Tuning a minibinder against a glutaredoxin-family protein

The target is an Actinomycetes protein of the glutaredoxin family, classed with arsenate reductase and related proteins.

Target sequence: MKRLYIDKVHPEVFKALAAASQAASDAAEEAGLGLDLVELVKVRASQINGCLICLSIHMDVAREAGVPQRKLDLLTSWQEKKSPFTDEERAALALAEEVTRVDDTLAMDRALEIAGDAFTPEQVSAIAWNTIMIGAMNRLSIVSGHPPRR

Starting binder: NELMKLLLSASQFYVDQVEEDEEEDDDDDDDDMSFEDFEAEQRFRRFQWILKKRLRELMGEGGAEELVEEIEEMDPEELYEFAKKLIKILKENQ

Predicted starting complex, target first:
């Protein structure tokens, strides 16, 4: 049975999402964030949402942006205190976790506090926006059933 | 020297992805943006981002500035050709 590619059925909706996604990426770069941190966040959000093609893409991009394979292997356990993630990475991941799930008001408040201690307001906003955008792309890809590359 | 290895890896990854896209042409003749078109644009933009960061790390902020500006103005074909030249240079220095 052929899946309905909703990005092809409503290309103008996808075009607007693509433009928003690019703006979020631009904001992250302008704010001084590295692609490694942004992609680490996108990998984690894609793990939580279970997006096959997004994981395939962003795992590769994270490695090429400089995220060590060991961090990617251990990412689902990032919260454990012995994990190899820096305080900055943990702050970004805490925010990404809550922005992806949006199911715990107290955890969101704590994540915003931690992020505010580690990042500028522009950086916090860019992390949140990039998490929102990958979440939308995750959902689009899951609904459409986009196959992974290769 | 670690930075050179990372730059080589990223450049090779980008070249491989561009060549893979050309081999797997979409049979859909629709001119509208597709997920595949979006991802092709993102691969181009991500490589620019990586490349600028790595060059600043290798050459210092001031030393890289002219090359960073050139990279920002490259279109996808120019960046692809630049990546191929960079791979050749980096392999010669390994």

All structures and outcomes here are computed predictions, not laboratory measurements.

With Phe13Trp, the binder is expected to bind more tightly than the starting design. Phe13, in its first helix, rests against the target's Asp60 and Glu64. Tryptophan lies against Val61 and Glu64 instead, and binder Gln17 gains hydrogen bonds to target Arg149. The larger ring may cover this partly nonpolar patch better. This mutant becomes the reference, the design on which new mutations are made and judged.

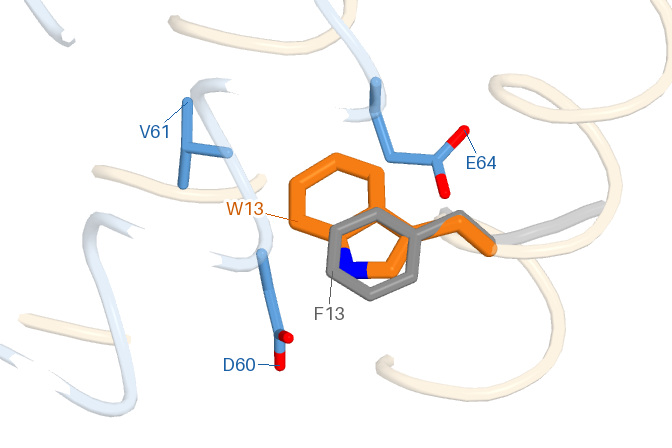
Phe13Trp beside target Asp60, Val61 and Glu64, with the old side chain in gray, the new in orange and target residues in blue. Throughout, dashed lines are the polar contacts of just the one model drawn; the text follows the consensus of the predictions, so the two can differ.

Applied to the reference, Trp49Arg is predicted to favor binding. In the binder's second helix, Trp49 covers target Ala28, Glu29, Gly34 and Leu35. Arginine still leans on Glu29 and Leu35, but adds a salt bridge to Glu29 and a hydrogen bond to the target's Leu33 backbone. Its nonpolar stem and charged tip seem to suit this mixed surface, even though binder Lys52 and Lys53 lose their salt bridges. Arg49 joins Trp13 in the reference.

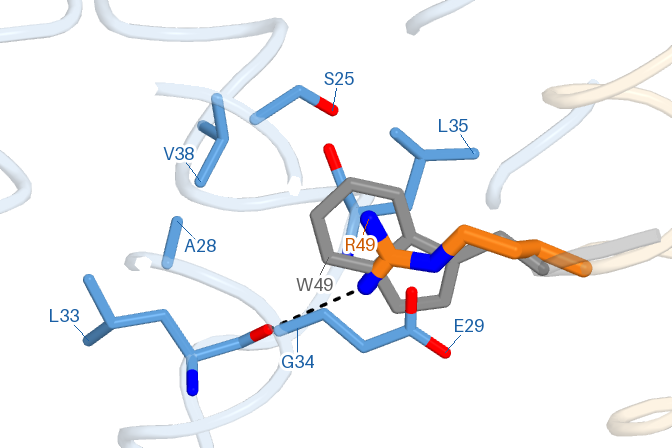
Trp49Arg among target Ala28, Glu29, Leu33, Gly34 and Leu35.

Owing to Glu39Pro in the binder, the modelled complex weakens sharply. Both side chains touch target Ile57, but proline lacks the backbone hydrogen that helices depend on, so it may distort the second helix. Binder Gln17 also loses its hydrogen bonds to target Arg149. The mutation is dropped.

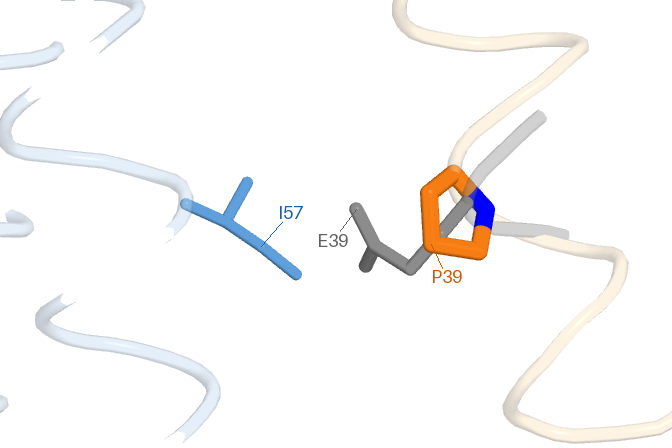
Glu39Pro next to target Ile57.

A trade of charge for hydrocarbon, Arg45Leu in the binder, leaves predicted binding about as it is. Arg45, in the second helix, lies against target Gln22 and hydrogen-bonds to it, whereas leucine only grazes it. That contact appears dispensable, but with nothing gained the reference keeps arginine.

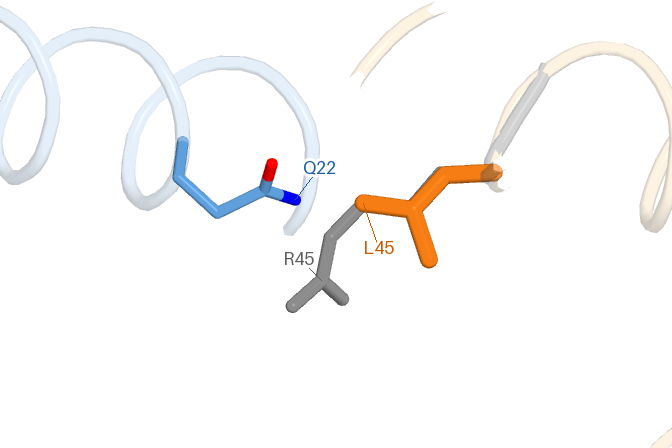
Arg45Leu next to target Gln22.

With Arg49Gln, the binder is expected to bind less tightly. Glutamine still meets target Leu35 but gives up the packing and salt bridge with Glu29, along with the hydrogen bond to Leu33. This suggests that polarity alone cannot replace arginine's reach and charge. Arg49 stays.

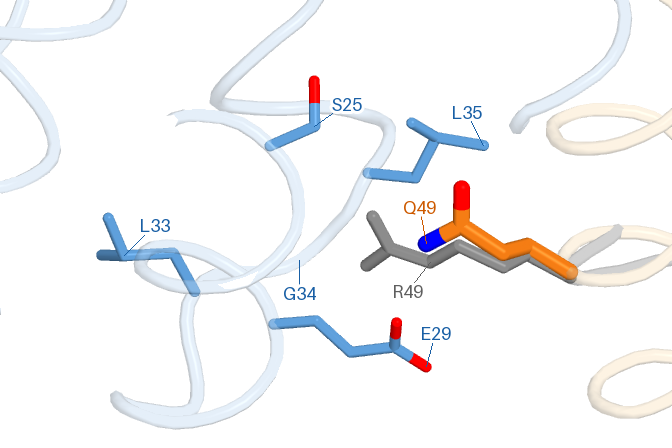
Arg49Gln near target Glu29, Leu33 and Leu35.

Applied to the reference, Arg46Met is computed to disfavor binding. Arg46, in the second helix, sits against target Leu35 and Val61 and pairs with target Glu39, close to the like-charged Lys42. Methionine preserves the packing without either charge interaction. Meanwhile, binder Gln42 and Arg49 lose their hydrogen bonds to target Gln22 and Leu33. Which loss matters is unclear, and the mutant is set aside.

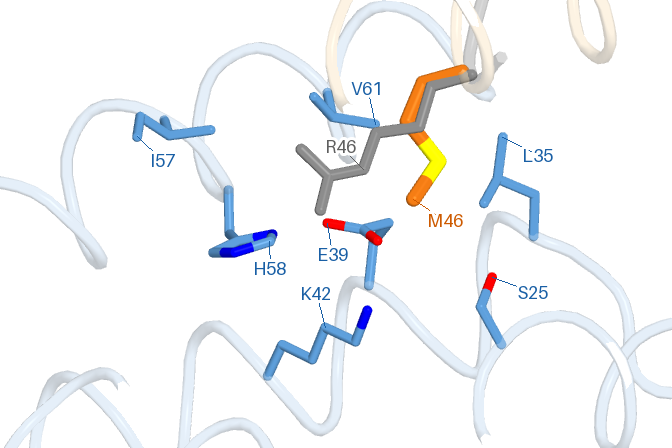
Arg46Met among target Leu35, Glu39, Lys42 and Val61.

After Arg46Asp, the complex is predicted to hold about as well as before. Aspartate also touches target Leu35 and Val61, but replaces the salt bridge with a negative charge near the target's negative Glu39. The contacts do not explain why this is tolerated, though it argues against blaming methionine's result on the lost salt bridge alone. The reference retains Arg46.

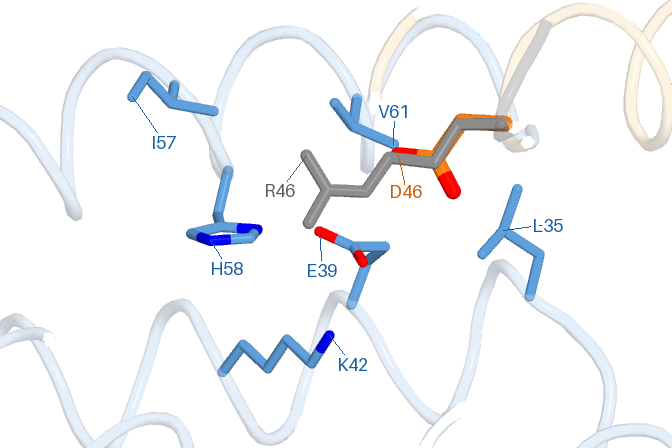
Arg46Asp among target Leu35, Glu39, Lys42 and Val61.

A side-chain removal, Ser34Gly in the binder, leaves modelled binding essentially unchanged. Ser34, in the loop before the second helix, rests on target Lys8, while glycine merely brushes Asp7, Lys8 and Phe14. A close approach between the negative charges of binder Glu36 and target Asp7 also disappears, perhaps offsetting the lost packing. Serine is kept.

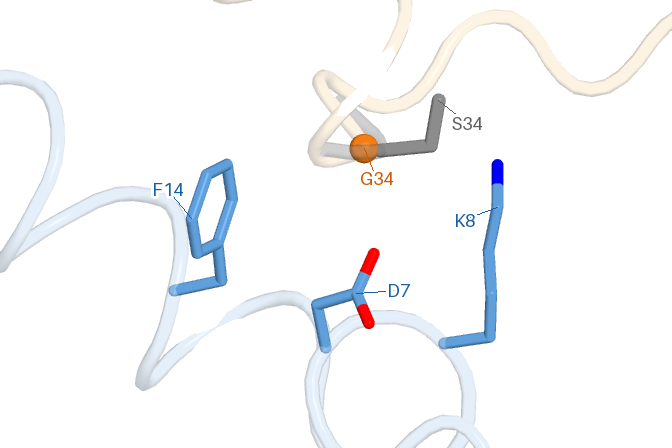
Ser34Gly near target Asp7, Lys8 and Phe14.

With Gln17Leu, Phe35Gln and Arg45Ser together, the binder is expected to bind far less tightly. In the reference, Gln17 hydrogen-bonds to target Arg149 and Arg45 to target Gln22, while Phe35, in the second helix, nestles among target Phe14, Ile53, Ile57 and His146. The mutant cannot be placed reliably on the target, so its contacts are unknown and this result cannot single out a culprit. All three mutations are discarded.

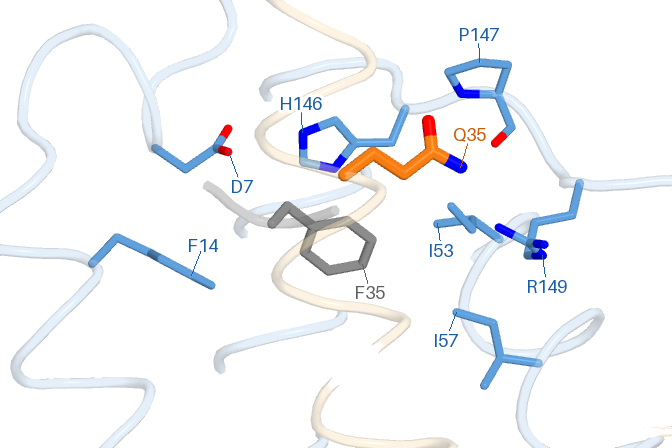
Phe35Gln, with the mutant overlaid on the reference's pose, near target Phe14, Ile53, Ile57 and His146.

Applied together to the reference, Ser9Phe, Ala10Gly and Glu39Asp strongly disfavor predicted binding. Ser9 and the backbone of Ala10, in the first helix, both hydrogen-bond to target Glu64, which their replacements hardly reach. Binder Asp39 still touches target Ile57 and gains a salt bridge to Arg149, but binder Trp13 loses contact with target Val61. A loosened first helix is plausible, particularly as glycine tends to destabilize helices, but the three effects cannot be separated. None is carried forward.

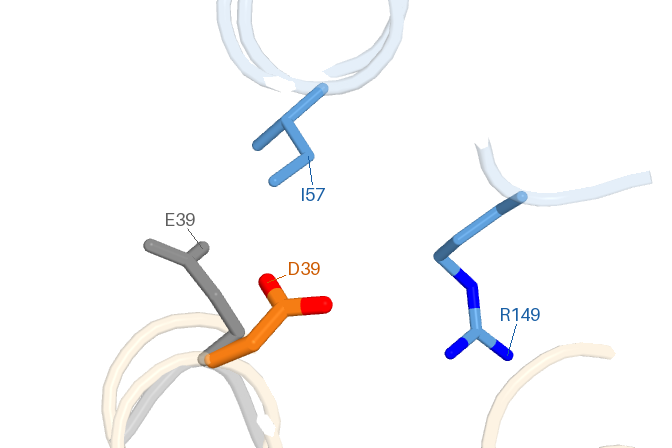
Glu39Asp with target Ile57 and Arg149.

Owing to Ile50Glu, the complex is predicted to weaken greatly. Ile50, in the binder's second helix, spans target Leu35, Glu64 and Ala65, and glutamate keeps only Leu35. A carboxylate probably fits poorly beside two nonpolar side chains and another acid. Isoleucine stays.

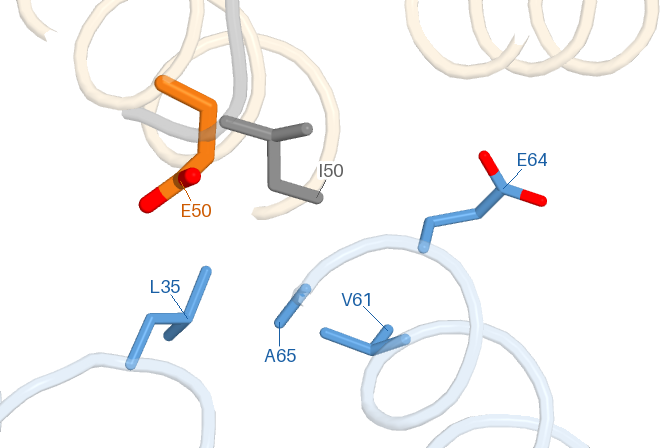
Ile50Glu among target Leu35, Val61, Glu64 and Ala65.

An added positive charge, Met33Lys in the binder, leaves computed binding much as it is. Met33, in the loop, lies against target Phe14. Lysine only skims target Pro11, which binder Asp32 stops touching. These loop contacts seem to contribute little, and the reference is unchanged.

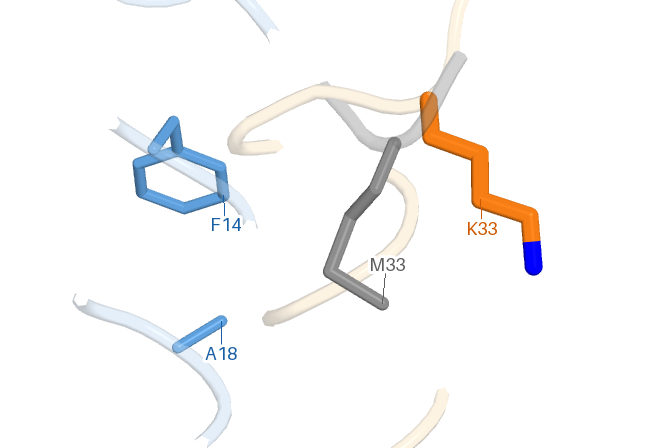
Met33Lys near target Phe14 and Ala18.

With Met33Phe, the binder is expected to bind about as tightly as the reference. The ring keeps methionine's contact with target Phe14 and extends to Lys15 and Ala18. Neither more nor less packing makes much difference here, perhaps because the loop is flexible. Met33 remains.

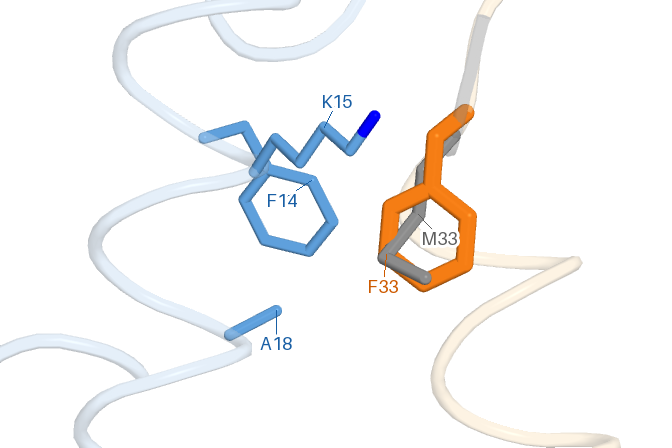
Met33Phe beside target Phe14, Lys15 and Ala18.

Applied alone to the reference, Phe35Gln is predicted to disfavor binding severely. Phenylalanine fills the largely hydrophobic patch formed by target Phe14, Ile53, Ile57 and His146, and makes a backbone hydrogen bond with target Asp7. With the smaller, polar glutamine, no dependable arrangement of the complex emerges. The ring is probably an anchor, and its loss could suffice to explain the earlier triple mutant containing Phe35Gln. Phe35 is kept.

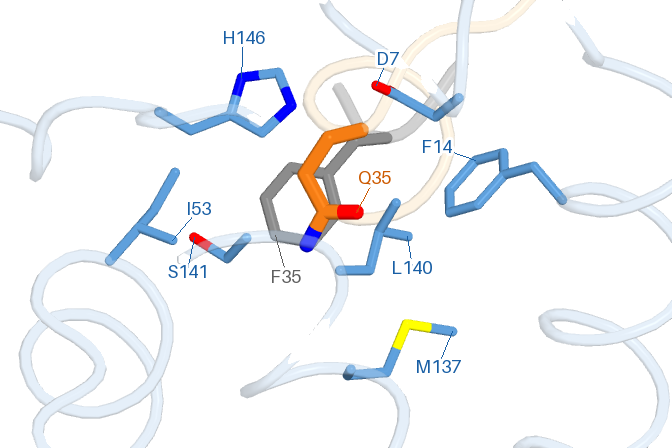
Phe35Gln among target Asp7, Phe14, Ile53, Met137 and His146.

Owing to Gln17Glu, Glu20Leu and Arg54His together, the modelled complex strengthens. In the first helix, Glu17 keeps a backbone hydrogen bond with target Arg149 and forms salt bridges to Arg149 and Arg150, despite lying near target Asp60. Leu20 gives up glutamate's salt bridge to Arg149 but rests against both arginines. In the second helix, His54 preserves a hydrogen bond to the target's Glu64 backbone and adds contact with Ala65. Binder Lys53 gains a hydrogen bond to that alanine's backbone, while Arg49 loses its own to target Leu33. Offering the arginines both charge and a nonpolar surface may help, but no single mutation can take the credit. All three enter the reference.

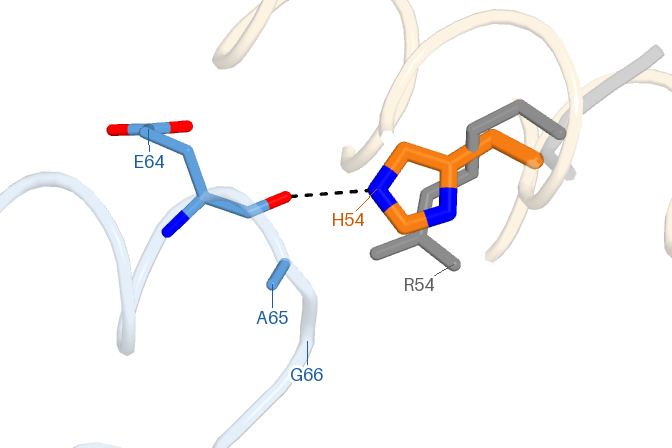
Arg54His beside target Glu64, Ala65 and Gly66.

The best design thus carries Phe13Trp, Gln17Glu, Glu20Leu, Trp49Arg and Arg54His. It is predicted to bind far better than the starting binder, with a confidently modelled interface.

Final binder: NELMKLLLSASQWYVDEVELDEEEDDDDDDDDMSFEDFEAEQRFRRFQRILKKHLRELMGEGGAEELVEEIEEMDPEELYEFAKKLIKILKENQ

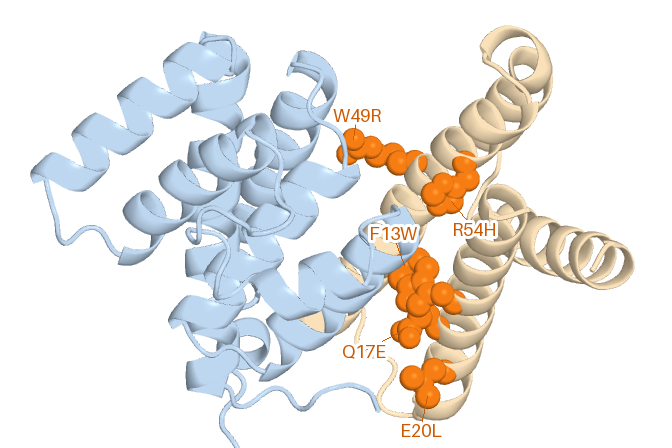
The final complex, with the target in pale blue, the binder in pale orange and side chains changed from the start as orange spheres.

For this target, the predictions favor two hydrophobic anchors on the binder's second helix: an aromatic ring at position 35, facing target Phe14, Ile53 and Ile57, and a nonpolar side chain at 50, facing target Leu35 and Ala65. They also favor tryptophan at binder position 13, over target Val61 and Glu64, and arginine at 49, paired with target Glu29. An acid at 17, leucine at 20 and histidine at 54 are favored as a set. Binder positions 33, 34 and 45 tolerate the single mutations tried, while 46 accepts arginine or aspartate but fares worse with methionine. The predictions argue against glutamine at 35 or 49, an acid at 50, proline at 39, and the combination of Ser9Phe, Ala10Gly and Glu39Asp.